Biochemist: The target is a bacterial 8-oxo-dGTP diphosphatase, which clears an oxidized nucleotide before it enters DNA.

Target sequence: MVPVLAAIILNHDGSVLLAQRRPDKTNPLKWEFPGGKLKVKESPEYCLTREIEEELGLKIAVRQLFSAVNYSYPHENILLLAYFAELMTGSLRLSDHKEIRWVPIEKLVNYELSPADIPIVEKLVENFKGSYPSLFSL

Starting antibody Fv: VH: QVQLVQSGAEMKKPGASVKVSCKASGYIFTDFLIHWVRQAPGQGLEWMGWINPDNGKTNYAQKFQDWVTMTRDTSINTAYMELRLRSDDTAVYYCARLIVHFFKPALGDWGQGTLVTVSS VL: DIQMTQSPSFLSASVGDRVTITCRASQGIKKYLAWYQQKPGKAPKLLIYAADTLYRGVPSRFGGSGSGTEFTLTISSLQPEDFATYYCQQVYSKTLTFGPGTKVEIK

Computed backbone of the complex, before any changes:
């Protein structure tokens, strides 16, 4: 089982960053929370700060673990650990992704997500509806 | 940088209507609720309601339910508040963007305010 | 509607003083409370959300606490630029309501 970390990066207005995978990658053009594989002797906080700066040019402050997803691909089983993070600084530079978008939690369901990210988004939306029902008023 | 820029001051008589505009920039207009809040001279803040710019849905405080209409034009990133005026409606009218950070809402960005004066 | 009250309505304090403003809700609102600062002739500014969390760019001398029906805003060392009116607002129900305000004057 391979530990993979993901950052649920919050802007100051509470929108979260989704990143679109390149067409030449696995799960091509799917949207995901950015991150990467945990390296030997690396803390989750350091892993995420390093990966996000490398991939996106952003500096983040890593907060609490939000969700863990045990996902099985045909050739690899991963443990996806999704942490909340706050955007601090940085100028966006894309190196590994086709596009990024800042998305309010309620609209995350409108995106074609990588399969392992789907349970994370479902939990985010469920918690959001329970915390602020008037934002979801129909 | 998020900005909410409101239309200029208005002078009106009782029975007229006023339509205050609030032009948004620096974010995706349809992603956040716009609230309207007023403040009579020397008085506190009074919440009037909100509009969801994505679908045009509104929620009005009961006091304003038959008097206010909130609309938007997504092609120019502008919200509107229209009020049928009575003599006690003199106030500064603010628009504000609702943000939700870690599942907790607050009015994070405010327009500069629009003075509406109602004189007989 | 959830009624909000504030006390005191008015206070006068010296630079360097610790100032405490109280806000009460007519029913439980958990931590769904925000605090705003408004200076004369200006729009309100968000200070605190979630009862106790400082908004970005707000000086650390401001603090919030409380849950349920009672909340406080504290200024640990009052500065000249803190002359303003402070409003609480419940953000729990479908109809959002403000407290009546607390005007802070510096002696």
């Amino acid at each position: 089982m391979v530990p993979v970390l993901a950052a649920i990066i919050l802007n100051h207005d509470g929108s979260v960053l989704l990143a679109q995978r390149r067409p030449d990658k696995t799960n091509p053009l799917k949207w995901e929370f950015p991150g990467g594989k945990l390296k030997v002797k690396e803390s989750p906080e350091y892993c995420l700060t390093r990966e996000i700066e490398e991939e996106l040019g952003l500096k983040i402050a890593v907060r609490q673990l939000f969700s863990a997803v045990n996902y099985s691909y045909p050739h690899e089983n991963i443990l996806l650990l999704a942490y909340f993070a706050e955007l601090m600084t940085g100028s966006l530079r894309l190196s590994d992704h086709k596009e990024i978008r800042w998305v309010p939690i309620e609209k995350l369901v409108n995106y074609e997500l990588s399969p392992a990210d789907i349970p994370i988004v479902e939990k985010l939306v469920e918690n959001f509806k329970g915390s602020y029902p008037s934002l979801f008023s129909l | 940088q998020v900005q909410l820029v409101q239309s200029g001051a208005e002078m009106k008589k009782p029975g007229a209507s006023v339509k205050v505009s609030c032009k948004a920039s620096g974010y995706i207009f349809t992603d956040f609720l716009i609230h309207w809040v007023r403040q009579a001279p020397g008085q506190g803040l009074e919440w009037m309601g909100w509009i969801n710019p994505d679908n045009g849905k509104t929620n009005y405080a009961q006091k304003f339910q038959d008097w206010v209409t909130m609309t938007r034009d997504t092609s120019i990133n502008t919200a509107y508040m229209e009020l049928r005026l009575r003599s006690d409606d003199t106030a500064v009218y603010y628009c504000a963007r609702l943000i939700v950070h870690f599942f907790k809402p607050a009015l994070g960005d405010w327009g500069q305010g629009t003075l509406v004066t109602v004189s007989s | 509607d959830i009624q909000m009250t504030q006390s005191p309505s008015f206070l006068s304090a010296s630079v360097g003083d610790r100032v405490t403003i109280t806000c009460r809700a007519s029913q439980g609102i958990k931590k769904y409370l925000a605090w705003y600062q408004q200076k004369p002739g200006k729009a309100p500014k968000l200070l605190i959300y979630a009862a106790d969390t400082l908004y970005r760019g707000v000086p650390s001398r401001f603090g919030g606490s409380g849950s349920g029906t009672e909340f406080t805003l504290t200024i640990s060392s009052l500065q000249p630029e803190d002359f303003a009116t402070y409003y609480c607002q419940q953000v729990y129900s479908k109809t959002l309501t403000f407290g009546p305000g607390t005007k802070v004057e510096i002696k």

Where is the site?

Structural biologist: It spans the Asp13 loop, strands bearing Phe84 and Glu86, and the stretch from Pro104 to Leu138. Numbering is sequential along each chain; antibody residues are marked heavy or light, and the rest are the target's. All structures and outcomes here are computed, not measured.

Biochemist: What about heavy I28T and F32Y with light Y55H?

Structural biologist: Heavy Ile28 has no steady contact, heavy Phe32 rests on Asp13, and light Tyr55 on His12. The candidate ranks far worse. With no reliable pose, the cause is unclear.

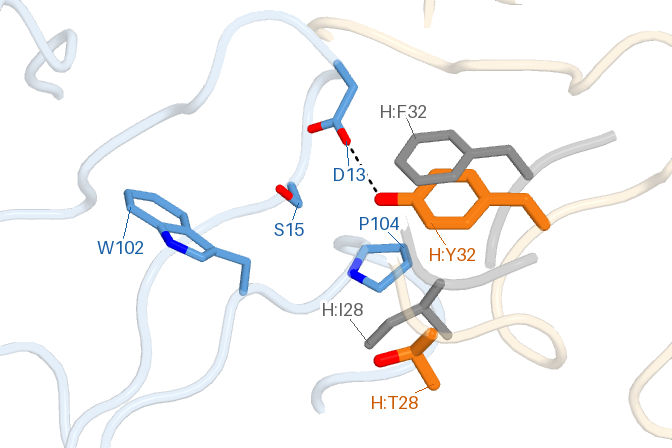
Heavy F32Y and I28T near Asp13 and Pro104, with old side chains gray, new ones orange and target residues blue. Each close-up shows one of several predicted models, with close polar atoms joined by dashes; a bond that most other predictions lack is treated as absent in the text.

Biochemist: And heavy D31S with light Y32F?

Structural biologist: Heavy Asp31 touches Pro104 and salt-bridges Lys107; light Tyr32 hydrogen-bonds to Ser131's backbone. Predicted affinity falls sharply. The placement becomes uncertain, perhaps because both polar links are removed.

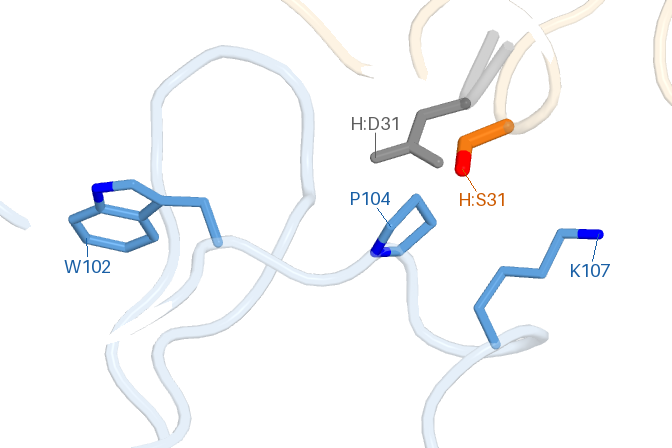
Heavy D31S beside Pro104 and Lys107.

Biochemist: Suppose light Y32F accompanies light R56Y, heavy L33A and heavy F103M?

Structural biologist: Besides light Tyr32's bond, this concerns light Arg56 on His12, heavy Leu33 on Leu135, and heavy Phe103 among Phe84, Ile105, Asn127, Phe128 and Ser131. The modelled interface deteriorates. Light Tyr56 still meets His12, but light Phe32 cannot hydrogen-bond, heavy Ala33 loses Leu135, and heavy Met103 misses Phe84. Thinner packing may contribute.

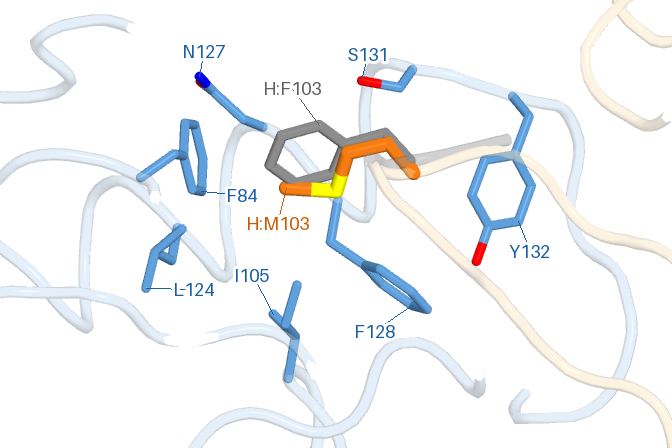
Heavy F103M among Phe84, Ile105 and Phe128.

Biochemist: How do heavy D31G and F32L fare?

Structural biologist: They replace the Lys107 salt bridge partner and the ring against Asp13. The candidate ranks much worse and has no dependable pose. Both candidates lacking heavy Asp31 suffer badly, suggesting its charge matters, though neither isolates it.

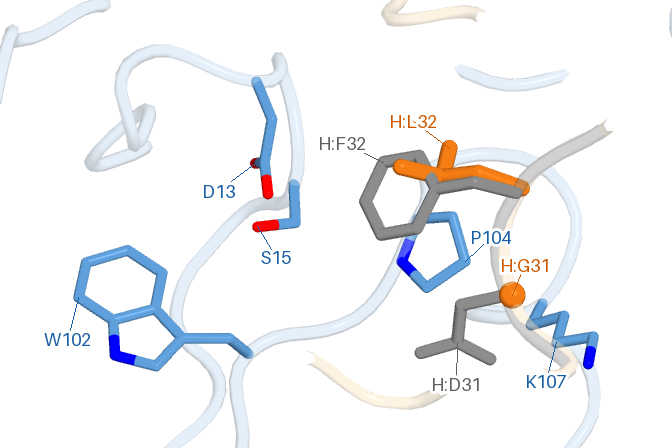
Heavy D31G and F32L near Asp13 and Lys107, overlaid on the earlier pose.

Biochemist: What happens with heavy V100K and H101F plus light Y32H?

Structural biologist: Heavy Val100 touches Phe128 and bonds backbone to backbone with Asp13, heavy His101 meets His12 and Gly14, and light Tyr32 holds Ser131. Predicted affinity rises, making this the incumbent. Heavy Lys100 keeps those contacts and adds a salt bridge to Glu106, while heavy Phe101 also reaches Leu10, Asn11 and Glu86. Light His32 shifts to Tyr132. Charge pairing and broader packing are plausible reasons.

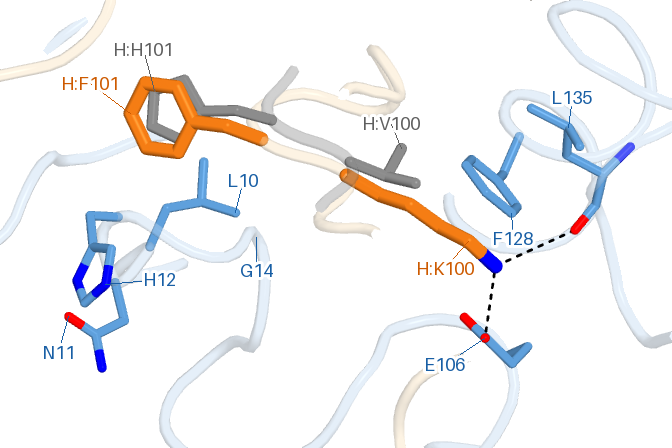
Heavy H101F and V100K with Leu10, His12, Glu106 and Phe128.

Biochemist: On that background, heavy D54Q, N55Y, I99L and F102Y?

Structural biologist: In the heavy chain, Asp54 pairs with Lys107, Asn55 grazes Leu138, Ile99 touches Asp13, and Phe102 lies on Leu10, Phe84 and Glu86. The modelled interface deteriorates severely. No credible pose remains; the lost charge is one suspect among four swaps.

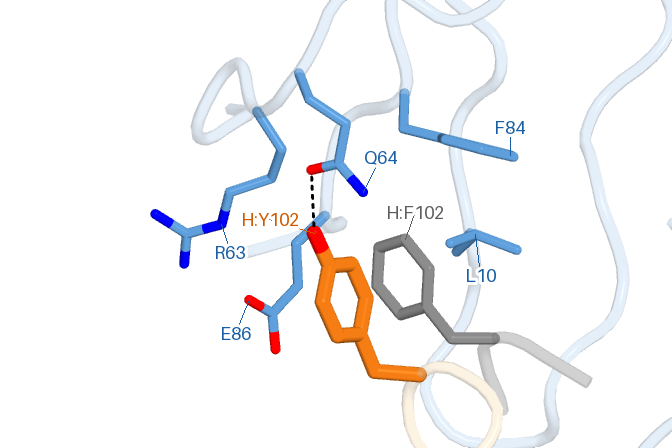
Heavy F102Y near Leu10, Phe84 and Glu86.

Biochemist: Consider heavy T30Y, F103I and K104Q with light V91E.

Structural biologist: Heavy Thr30 makes a backbone hydrogen bond to Lys107, and heavy Phe103 contacts Phe84, Ile105, Leu124, Phe128 and Tyr132. Heavy Lys104 brushes Tyr132, and light Val91 brushes Leu135. This ranks far worse, without a trustworthy pose. Losing the ring or putting charge beside Leu135 could be responsible.

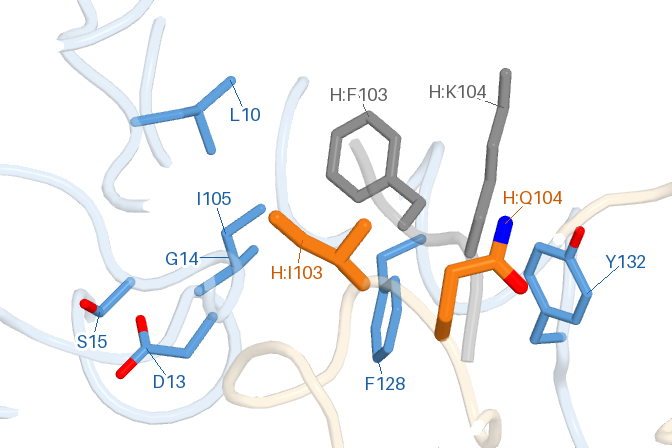
Heavy F103I and K104Q near Ile105, Phe128 and Tyr132, superposed on the earlier pose.

Biochemist: And heavy F102Y with F103Y?

Structural biologist: The first ring covers Leu10, Phe84 and Glu86; the second occupies the patch around Ile105 and Phe128. The modelled interface improves, and both swaps carry forward. Heavy Tyr102 hydrogen-bonds to Glu86, and heavy Tyr103 to Leu124's backbone. Tyrosine probably suits these spots by keeping ring packing while reaching polar partners.

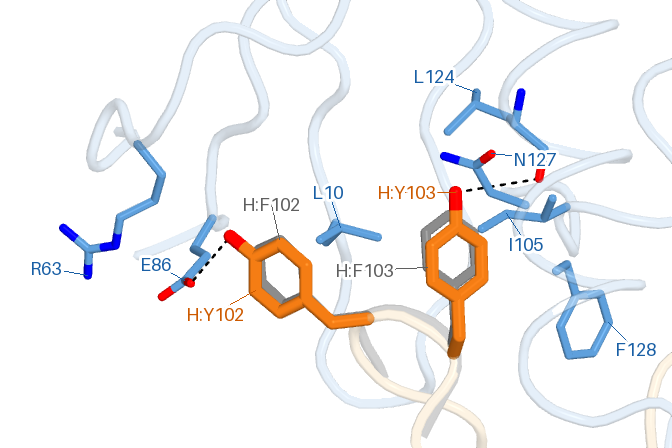
Heavy F103Y and F102Y with Leu10, Glu86, Leu124 and Phe128.

Biochemist: What of heavy D54N, K104R and P105I with light Y92E?

Structural biologist: Heavy Asp54 pairs with Lys107, heavy Lys104 touches Tyr132, and heavy Pro105 meets Tyr132 and Leu135. Light Tyr92 has a backbone hydrogen bond to Ser134. Predicted affinity falls steeply. Heavy Ile105 keeps its neighbors and heavy Arg104 bridges to Glu86, but the Lys107 pairing and Ser134 bond disappear, and heavy Phe101 loses Asn11, His12 and Glu86. Those losses apparently dominate.

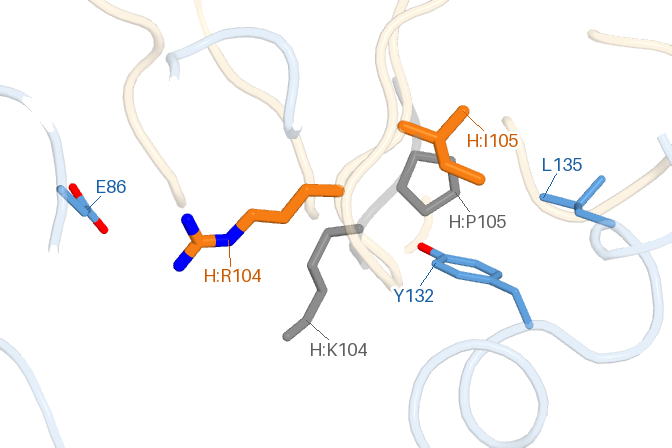
Heavy P105I and K104R with Glu86, Tyr132 and Leu135.

Biochemist: How about heavy I28T and W50L with light V91L and T95S?

Structural biologist: Heavy Trp50 leans on Leu138 and light Val91 skims Leu135; the other two lack steady contacts. The candidate ranks better and becomes the incumbent. Heavy Leu50 keeps Leu138, which heavy Asn52 now packs against while heavy Leu33 and Asn55 let go. Light Leu91 only grazes Tyr132 and Leu135. These contacts don't clearly explain the gain.

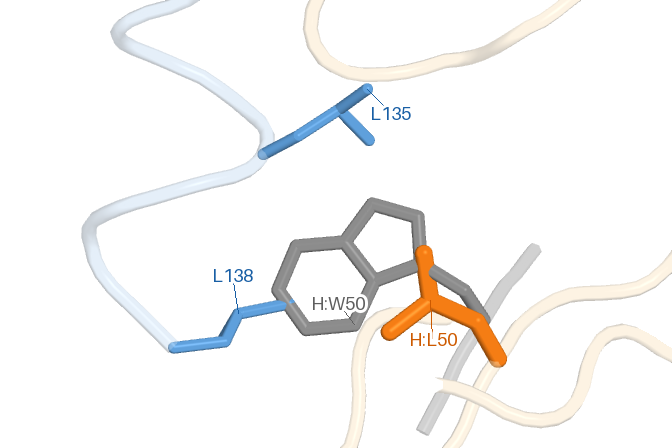
Heavy W50L beside Leu135 and Leu138.

Biochemist: Then heavy L33Y, L50V and Y102H?

Structural biologist: Heavy Leu33 now has no steady partner, heavy Leu50 touches Leu138, and heavy Tyr102 bonds to Glu86. Predicted affinity falls. Heavy Tyr33 and Val50 both contact Leu138, but heavy His102 retains only Leu10 and Phe84, perhaps being too short for Glu86.

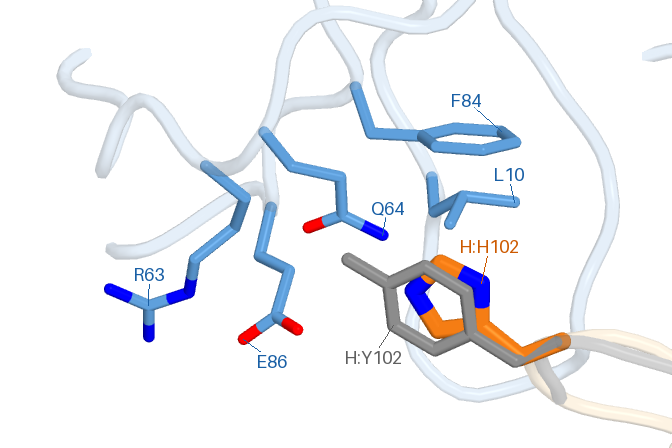
Heavy Y102H near Leu10, Phe84 and Glu86.

Biochemist: What do heavy T30S, N52G and Y102F do?

Structural biologist: Heavy Thr30 bonds to Lys107, heavy Asn52 to Leu138's backbone, and heavy Tyr102 to Glu86. The modelled interface deteriorates. Heavy Ser30 preserves its backbone bond, heavy Gly52 loses contact, and heavy Phe102 trades Glu86 for Ile105 and Phe128. The two missing hydrogen bonds are likely costs.

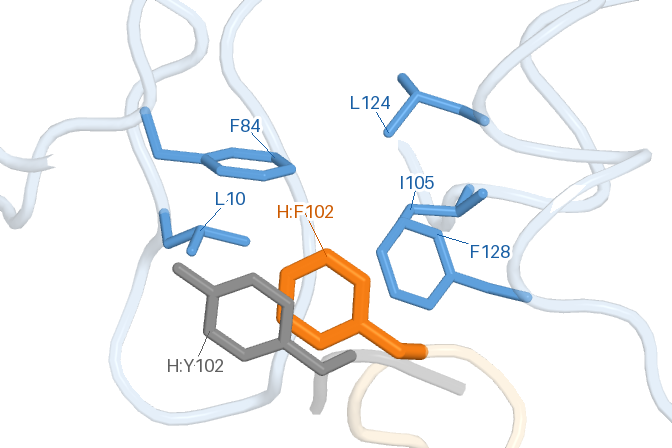
Heavy Y102F among Leu10, Phe84, Ile105 and Phe128, with the old binder laid onto the new pose.

Biochemist: And heavy K104I with light H32Y?

Structural biologist: Heavy Lys104 hardly reaches Tyr132, while light His32 rests against it. The ranking is essentially unchanged, so the incumbent stays. Heavy Ile104 has no steady contact; light Tyr32 keeps Tyr132 and regains the Ser131 bond. Both positions seem tolerant, unless the effects cancel.

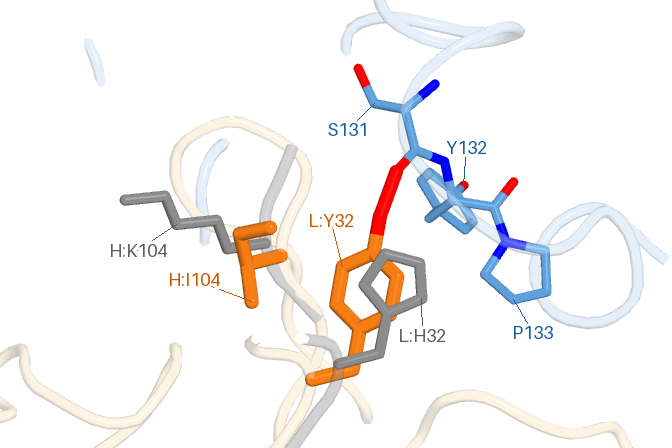
Light H32Y and heavy K104I near Ser131 and Tyr132.

Biochemist: What about heavy D31K, N52I and Y102R?

Structural biologist: The existing residues hold Lys107, Leu138 and Glu86, respectively. The candidate ranks far worse. No convincing pose emerges; repulsion between heavy Lys31 and Lys107 would fit the earlier swaps there, but the other two may contribute.

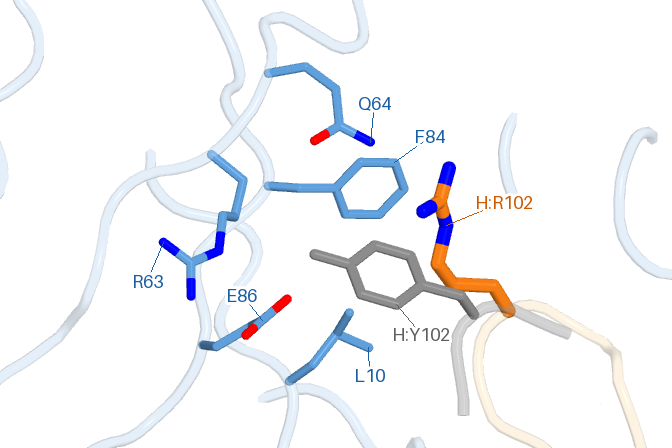
Heavy Y102R near Leu10, Phe84 and Glu86, placed on the earlier pose.

Biochemist: And heavy R97P with F101Y?

Structural biologist: Heavy Arg97 salt-bridges Asp13, and heavy Phe101 covers Leu10, Asn11, His12 and Glu86. Predicted affinity falls a long way. Heavy Pro97 loses Asp13 and may distort the loop. Heavy Tyr101 gains a hydrogen bond to Glu86 but gives up Leu10 and Asn11.

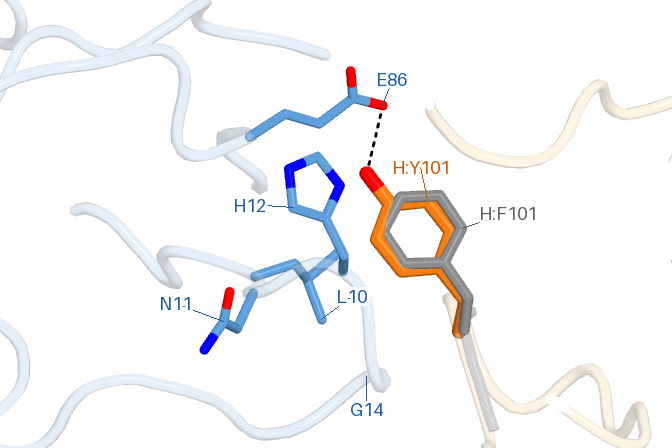
Heavy F101Y with Leu10, Asn11, His12 and Glu86.

Biochemist: Which design stands best overall?

Structural biologist: The one carrying heavy I28T, W50L, V100K, H101F, F102Y and F103Y with light Y32H, V91L and T95S. It ranks far better than the start, with a confidently predicted interface.

Its sequence: VH: QVQLVQSGAEMKKPGASVKVSCKASGYTFTDFLIHWVRQAPGQGLEWMGLINPDNGKTNYAQKFQDWVTMTRDTSINTAYMELRLRSDDTAVYYCARLIKFYYKPALGDWGQGTLVTVSS VL: DIQMTQSPSFLSASVGDRVTITCRASQGIKKHLAWYQQKPGKAPKLLIYAADTLYRGVPSRFGGSGSGTEFTLTISSLQPEDFATYYCQQLYSKSLTFGPGTKVEIK

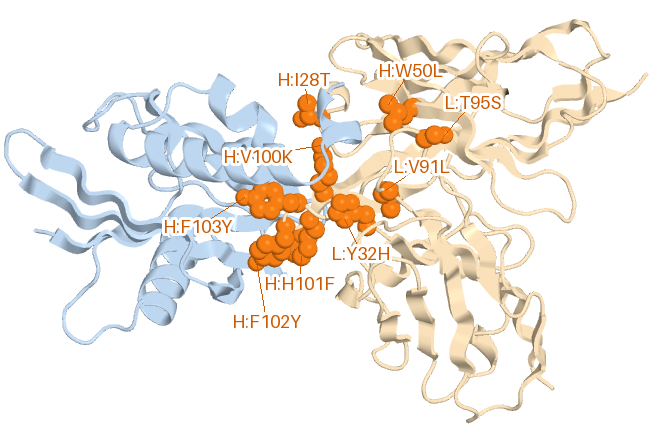
The final complex, with the target pale blue, the binder pale orange and changed side chains as orange spheres.

Biochemist: So what does this target want?

Structural biologist: The predictions favor aromatic rings in heavy CDR3: Phe101 against Leu10 and His12, Tyr102 reaching Glu86, and Tyr103 packing by Ile105 and Phe128 while bonding to Leu124's backbone. Around them they favor complementary charges: heavy Asp31 and Asp54 for Lys107, heavy Arg97 for Asp13, and heavy Lys100 for Glu106. Heavy Leu50 and Asn52 hold Leu138, and heavy Pro105 covers Tyr132 and Leu135. They disfavor removing or reversing those charges, or replacing the rings at heavy 102 and 103 with smaller or non-aromatic side chains. Because the swaps come in groups, each individual preference remains an inference.